Client: How does a binder grip a site made largely of alanine, proline and isoleucine, with only scattered polar side chains to pair with? The target is a DUF1330 domain-containing protein from Bradyrhizobium jicamae, and the binder is a 64-residue minibinder.

Target: MPKGYFLSEVDVANTEAYEAYRTRVLPTVEKFGGRFLVRGGQPQAIEGGGFANRVIVIEFDSPEQVMAWYNCSEYQAIVPIRHANAITRAACLIGA

Starting binder: SSHMSREELIRQYALLQRIEANLEEYVRIYESKGMEGTPVYKMYKEVLRGTRRRLRRVERALAQ

Predicted starting complex, target first:
């Protein structure tokens, strides 16, 4: 059974406020059995370009669990903090 | 931390303008769905006010 992954690219606008979000997001991820595989990553481009300054990868037991976490009321209540303090784009990925 | 160079202020201002536009869109979406009573909507309104305050501060710093 393939794992699910939440992949996010993040350009942080306000470091302190974003850090407060990071503290609050962690228990929501853990409640749904997620674990951070990459939390920032300091991407260094090998080819292409346009990478954000930070990359987040969170592994869940399934893609369905990624979406269950993302849509849960506890996480959705803090999402506006992320939206106010960073420019992000995100996707759910199916593992191999 | 804070390298408050003019270049950094310009970059911050551009990021905050994009953030403001995105937050305004989320506020409009929640209003169009009649969701003004939800905690999420109240949070979007609160963070939008905060973003506007930060934009004003960055504008003042760039004017100096």
């Amino acid at each position: 059974m393939p794992k699910g992954y939440f992949l996010s690219e993040v350009d942080v606008a306000n470091t302190e406020a974003y850090e407060a979000y990071r503290t609050r997001v962690l228990p929501t991820v853990e409640k749904f059995g997620g674990r951070f595989l990459v939390r920032g990553g300091q991407p260094q481009a090998i080819e292409g370009g346009g990478f954000a300054n930070r990359v987040i990868v969170i592994e869940f037991d399934s893609p369905e669990q990624v979406m269950a976490w993302y849509n849960c009321s506890e996480y959705q209540a803090i999402v506006p903090i992320r939206h106010a303090n960073a420019i992000t784009r995100a996707a759910c990925l199916i593992g191999a | 931390s804070s390298h408050m160079s003019r270049e950094e202020l310009i970059r911050q201002y551009a990021l905050l303008q994009r953030i403001e536009a995105n937050l305004e869109e989320y506020v409009r979406i929640y209003e169009s769905k009649g969701m003004e009573g939800t905690p999420v909507y109240k949070m979007y309104k609160e963070v939008l006010r905060g973003t506007r305050r930060r934009l004003r501060r960055v504008e003042r710093a760039l004017a100096q």

Consultant: Such a surface generally calls for a close nonpolar fit, with hydrogen bonds for any polar groups that become buried. All structures and binding changes here are computed predictions, not measurements. At the start, binder helix 1 lies against target Ala13 and the stretch from His83 to Ile87, while helix 2 meets target Asn14, Pro80, His83 and Ala84. Each round is compared with the parent, the best design so far.

Client: What does V40L do in helix 2?

Consultant: It is predicted to bind more weakly. Binder Val40 only grazes target Gln76, Ala77 and Pro80. Leucine rests against Pro80, and binder Met43 gains target Ile81, so the contacts don't explain the decline.

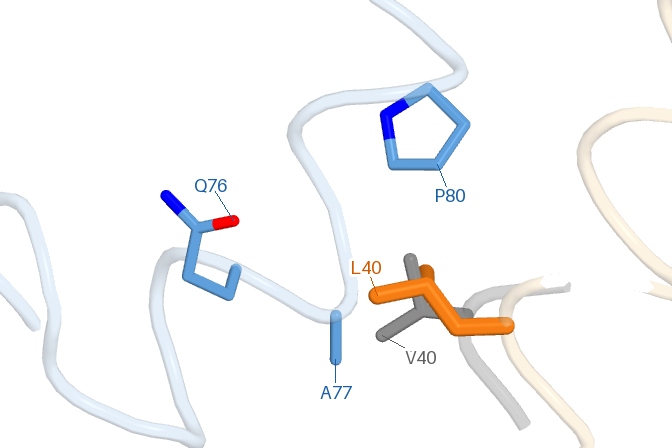
V40L, with the old side chain gray, the new one orange, and target Gln76, Ala77 and Pro80 blue. These views use one predicted model apiece and draw its polar contacts as dashes; a bond that most other predictions lack is treated as absent in the text.

Client: And L23M/Y44L, one mutation in each helix?

Consultant: The modelled interaction gets weaker. Binder Leu23 covers target His83 and Ala84, whereas methionine keeps only Ala84. Binder Tyr44 lies on target Pro80 and hydrogen-bonds to His83; leucine has no hydroxyl for that bond and just brushes Pro80 and Ala84. This round alone cannot separate the two effects.

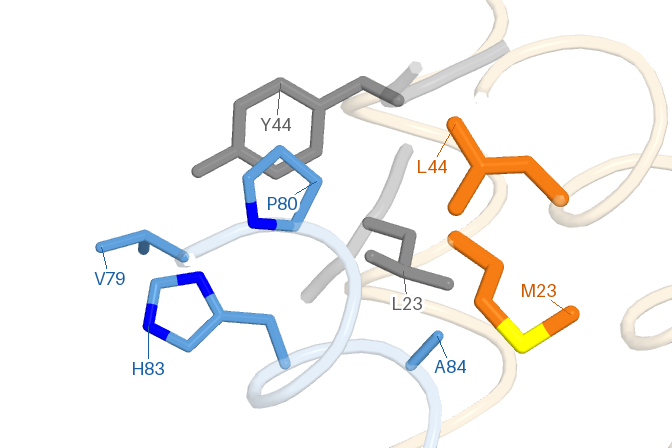
L23M/Y44L beside target Val79, Pro80, His83 and Ala84.

Client: What about Y44L alone?

Consultant: Predicted binding is about the same. The tyrosine's hydrogen bond goes, but the pose shifts: binder Asn22 bonds to the backbone of target His83, and binder Tyr26 reaches target Pro80, which may compensate. That points to Met23 as the liability in the previous pair. The starting design remains the parent.

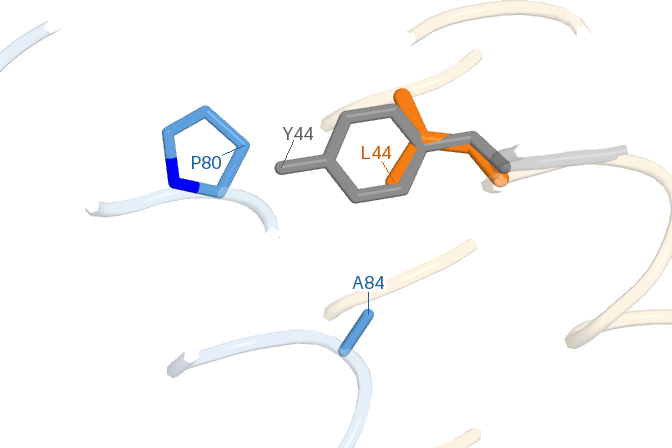
Y44L near target Pro80 and Ala84, with the old binder laid onto the new pose.

Client: How does L15Y/I19V fare in helix 1?

Consultant: It is predicted to bind far more weakly. In the parent, Leu15 touches target Ala13, and Ile19 spans target Ala84 through Ile87. The variant has no reliable placement, so its contacts are unknown. Valine may cover too little of that stretch, or tyrosine may crowd the target's loop.

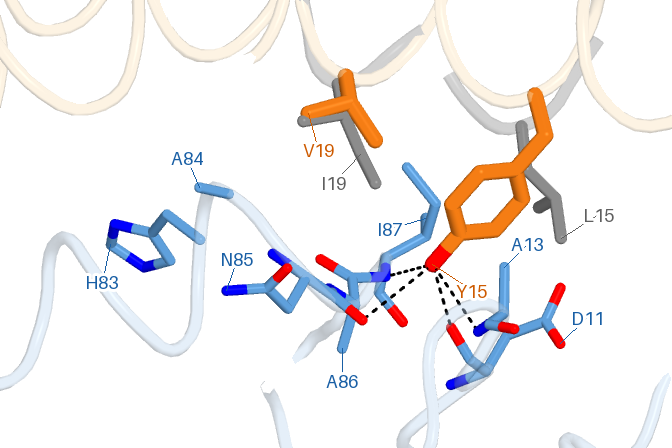
L15Y/I19V with target Ala13 and His83 through Ile87.

Client: What happens with T51F in helix 2?

Consultant: The modelled interaction gets much weaker, and no dependable pose emerges. Binder Thr51 sits just within reach of target Ala84, so a plausible inference is that the gap cannot hold a phenyl ring.

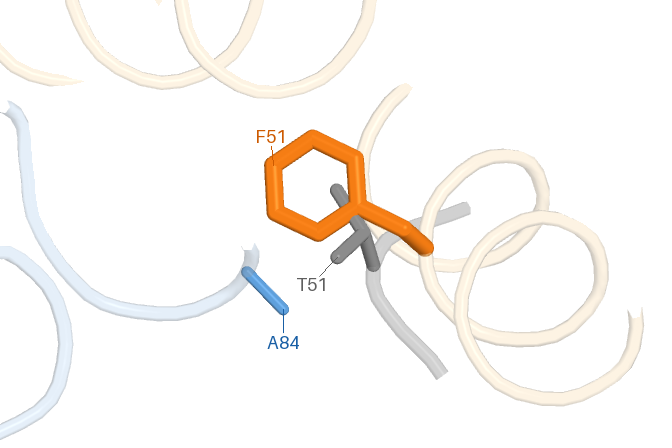
T51F next to target Ala84.

Client: And Q12R, in helix 1?

Consultant: Predicted binding hardly changes. Binder Gln12 hydrogen-bonds to the backbone of target Ala13, which arginine merely skims. Binder Ile19 also loses target Asn85 and Ala86, and binder Arg54 loses target Asn14, suggesting that these contacts contribute little.

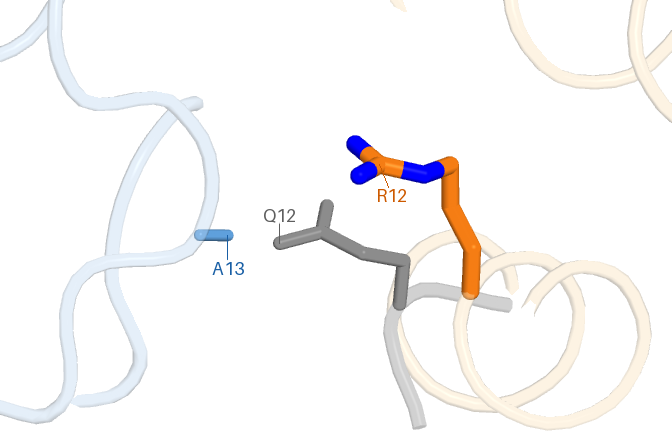
Q12R next to target Ala13.

Client: What comes of I19W/R54L?

Consultant: Far weaker binding is predicted, without a trustworthy pose. Tryptophan may be too bulky where binder Ile19 fits against target Ala84 through Ile87. However, the helix 2 mutation also removes a charged side chain that touches target Asn14, so neither can be blamed alone.

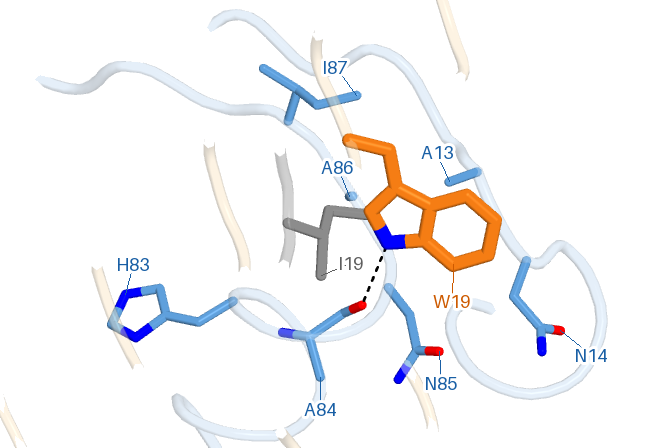
I19W among target Ala13, Asn14 and His83 through Ile87.

Client: How about V40M/M43V, both in helix 2?

Consultant: This pair is predicted to bind more weakly. Binder Met40 makes fuller contact with target Pro80 than valine does, and binder Val43 keeps the methionine's contact with that proline. The cause is not evident, though again a larger residue at position 40 comes with no benefit.

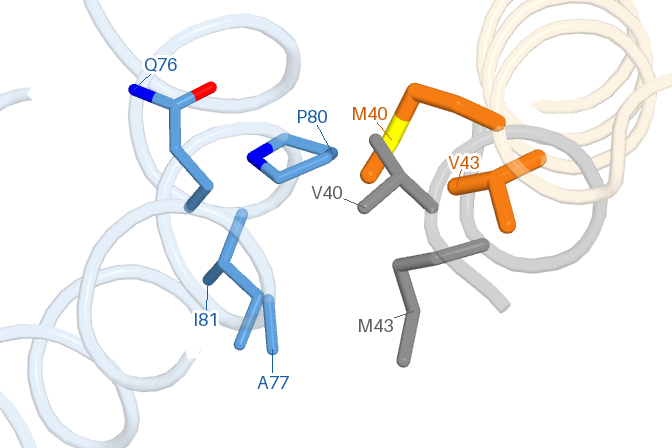
V40M/M43V beside target Gln76, Ala77, Pro80 and Ile81.

Client: What does Q12H do?

Consultant: The modelled interaction holds steady. Histidine gives up the glutamine's bond to the backbone of target Ala13 and keeps only a glancing contact. Together with Q12R, this suggests the bond is dispensable.

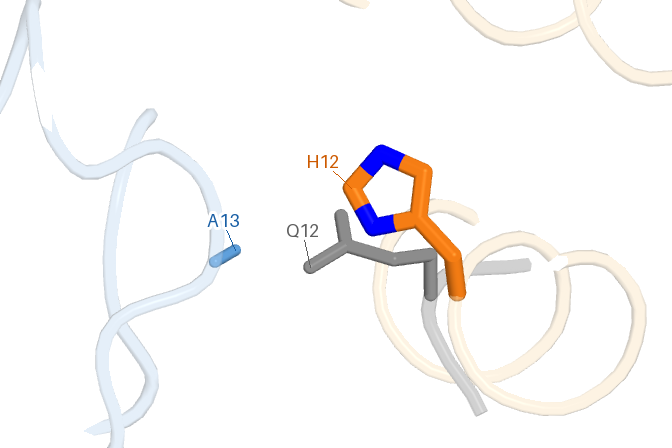
Q12H next to target Ala13.

Client: And the charge reversal R11E in helix 1?

Consultant: It is predicted to bind about as tightly as the parent. Neither arginine nor glutamate makes lasting contact with the target, which probably explains the indifference to charge here.

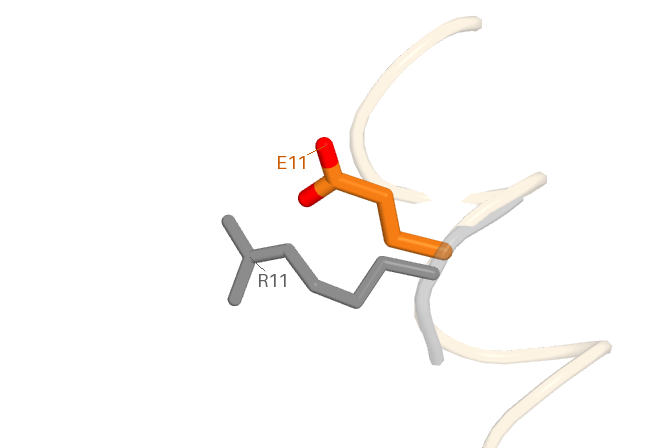
R11E, with no target residue close enough to be drawn.

Client: What is the result of Q12S/L23A?

Consultant: The modelled interaction becomes far weaker, and the binder cannot be placed with confidence. Since position 12 tolerates other mutations, suspicion falls on shortening binder Leu23, which covers target His83 and Ala84. The pair does not prove that, though.

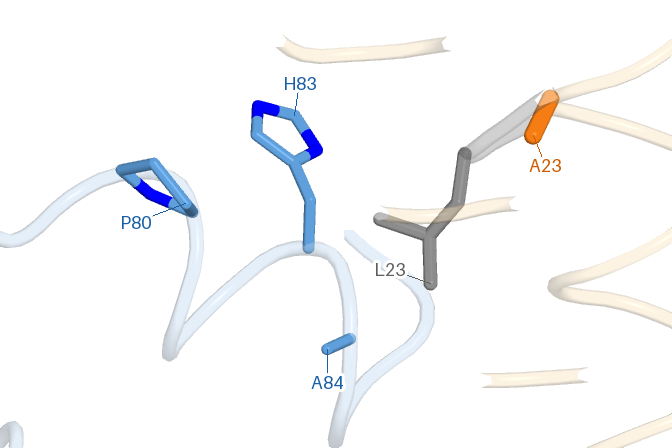
L23A beside target Pro80, His83 and Ala84.

Client: What about L55I in helix 2?

Consultant: No real change in binding is predicted. The side chain's branch moves, but neither isomer steadily engages the target. The parent is still the starting design.

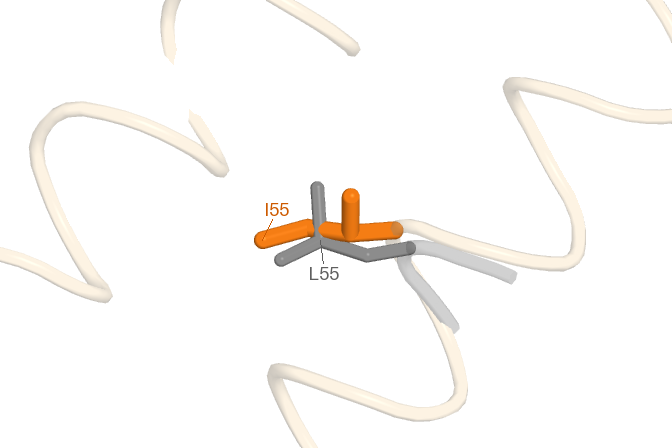
L55I, with no target residue near enough to show.

Client: And V47F, in the same helix?

Consultant: It is predicted to bind more tightly. Binder Val47 touches target Pro80 and Ala84; phenylalanine keeps both and adds Ile81, which binder Met43 now reaches too. Those target residues share a face of a helix, and a broad ring probably covers that nonpolar patch more fully than valine can. V47F is carried forward as the new parent.

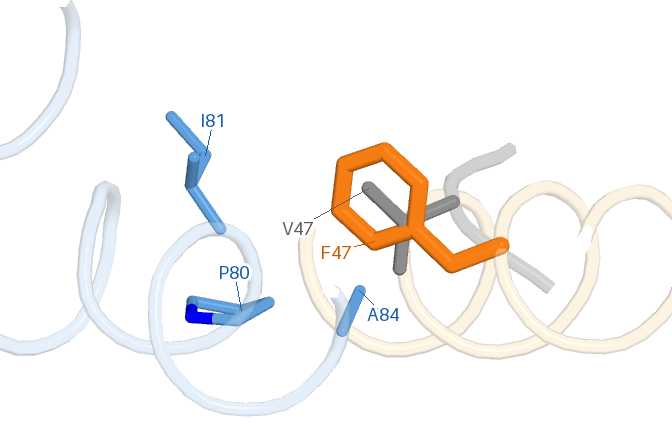
V47F with target Pro80, Ile81 and Ala84.

Client: What does Y13R/R54Q do to that parent?

Consultant: The modelled interaction stays much the same, and the pair is not kept. Binder position 13, in helix 1, has no stable target contact either way. Binder Arg54 by now only brushes target Asn14 and Asn85, so glutamine seems to lose little by letting go. Binder Asn22 gains a bond to the backbone of target His83, with no net benefit.

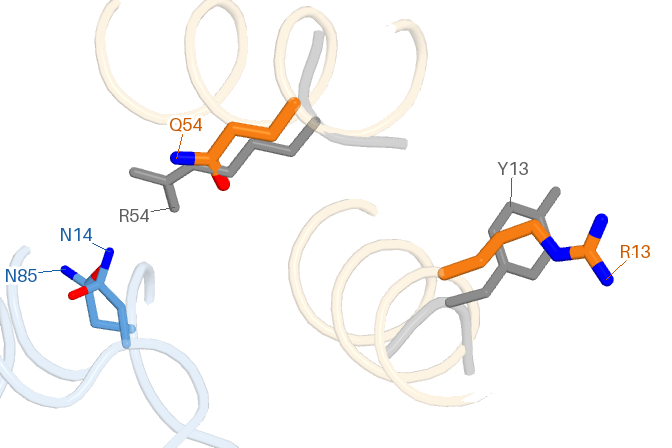
Y13R/R54Q with target Asn14 and Asn85.

Client: How does L23A fare by itself?

Consultant: It is predicted to bind far more weakly. Alanine's methyl group falls short of target His83 and Ala84, and new contacts from binder Ile19, Asn22 and Val40 do not make up for it. Since methionine also loses His83, leucine's branched shape may matter as well as its reach.

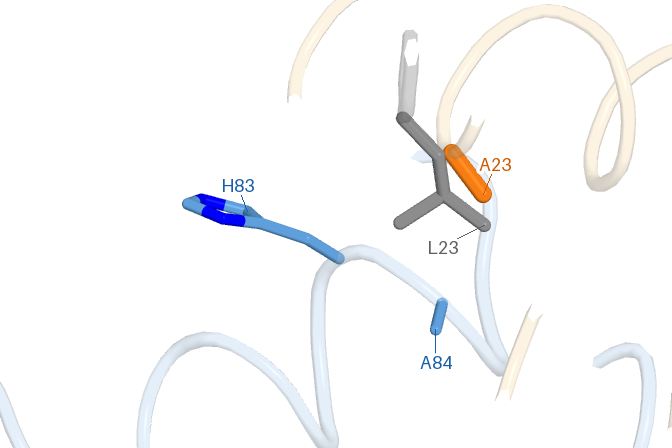
L23A next to target His83 and Ala84.

Client: What happens with L15V/F47Y?

Consultant: The modelled interaction gets stronger. Binder Tyr47 covers target Pro80, Ile81 and Ala84 as phenylalanine does, with no hydrogen bond apparent for its hydroxyl. Leu15 in this parent touches target Ala13 and Ile87, and valine retains only Ile87. Binder Ile19 loses target Asn85 and Ile87, and binder Met43 loses target Ile81. These contacts don't account for the gain, and neither mutation can take sole credit. Both pass into the new parent.

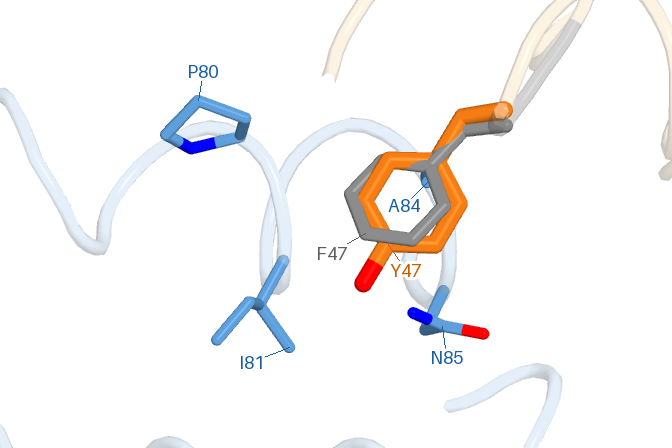
F47Y with target Pro80, Ile81, Ala84 and Asn85.

Client: And Y47V, restoring the original residue?

Consultant: Much weaker binding is predicted. Valine holds target Ala84 but loses Pro80 and Ile81. Binder Ile19 regains its contacts and binder Tyr30 bonds to target Gln76, without rescuing the variant. This supports a ring at position 47, though it doesn't rank tyrosine against phenylalanine. Tyr47 stays.

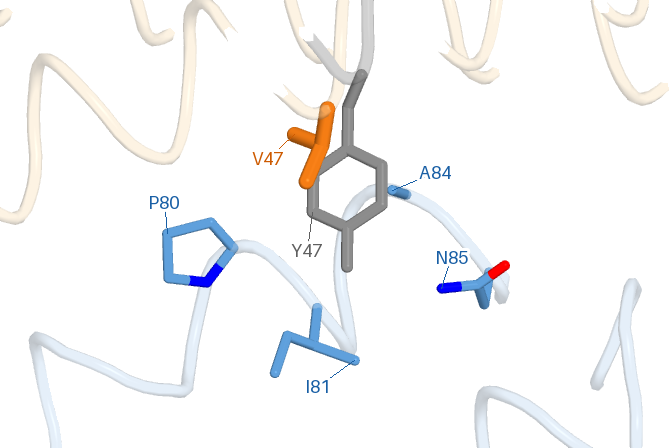
Y47V beside target Pro80, Ile81, Ala84 and Asn85.

Client: What does Y44L do in this parent?

Consultant: Here the modelled interaction gets far weaker, with no credible pose. Binder Tyr44 lies against target Pro80 and His83 and hydrogen-bonds to the histidine. The starting design absorbs the same mutation while shifting its pose; perhaps the version with Val15 and Tyr47 cannot make that adjustment. Tolerance in one background need not transfer to another.

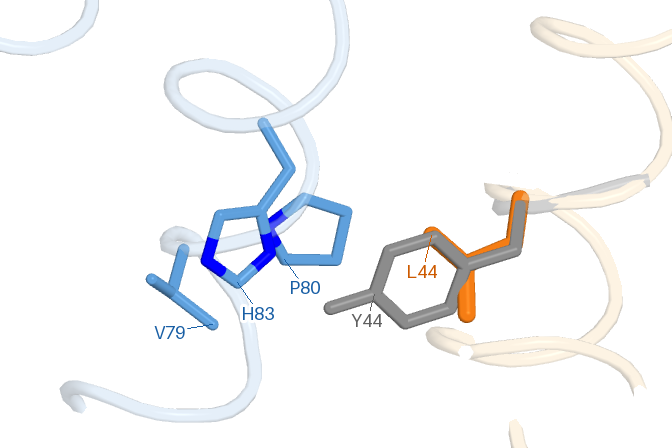
Y44L near target Val79, Pro80 and His83, with the variant laid onto the parent's pose.

Client: And Y26S/Y47V?

Consultant: That variant is predicted to bind far more weakly. Binder Tyr26, in helix 1, both leans on and hydrogen-bonds to target His83, while serine does neither. Binder Val47 keeps target Pro80 and Ala84 but misses Ile81, and binder Val15 loses target Ile87. Because Y47V alone is already very costly, the share due to Y26S is unknown.

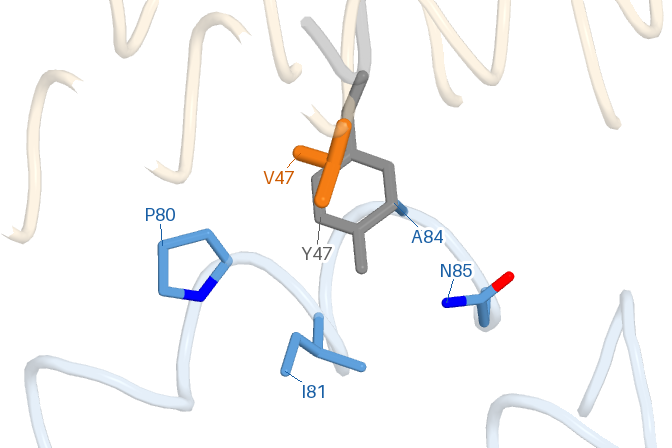
Y47V with target Pro80, Ile81, Ala84 and Asn85.

Client: Which design comes out best overall?

Consultant: The one carrying L15V/V47Y relative to the start. It has a confidently modelled interface and is predicted to bind far more tightly than the starting design.

Final binder: SSHMSREELIRQYAVLQRIEANLEEYVRIYESKGMEGTPVYKMYKEYLRGTRRRLRRVERALAQ

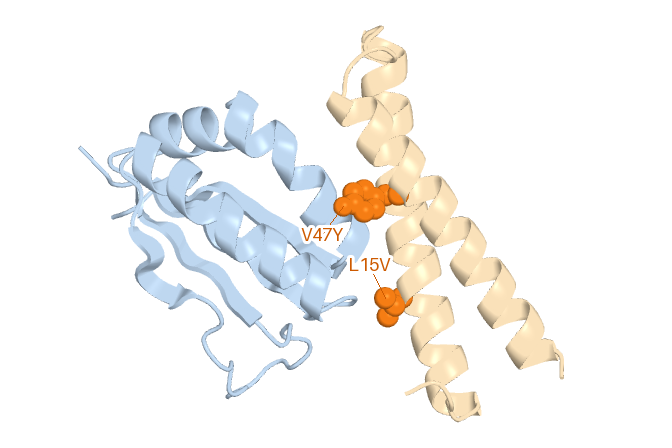
The whole final complex, with the target pale blue, the binder pale orange and side chains that differ from the start as orange spheres.

Client: So what does this target want from a binder?

Consultant: The predictions favor close coverage of the target helix bearing Pro80, Ile81, His83 and Ala84. On the binder, that means an aromatic ring at position 47 across target Pro80, Ile81 and Ala84, and leucine at 23 against target His83 and Ala84. Binder Tyr44 and Tyr26 each offer that histidine a ring and a hydrogen bond, although the need for Tyr44 depends on the background and Tyr26 is never changed alone. Around this core, binder Ile19 meets target Ala84, binder Met43 meets target Pro80, and binder Val15 and Arg18 meet target Ile87.

The mutations tried at binder positions 11, 12, 13 and 55 mostly leave predicted binding unchanged, as does the pair containing R54Q. The predictions disfavor shrinking binder residues 23 or 47, placing phenylalanine at 51, and putting leucine at 40. Replacing Ile19 also looks risky, though that evidence comes only from paired mutations.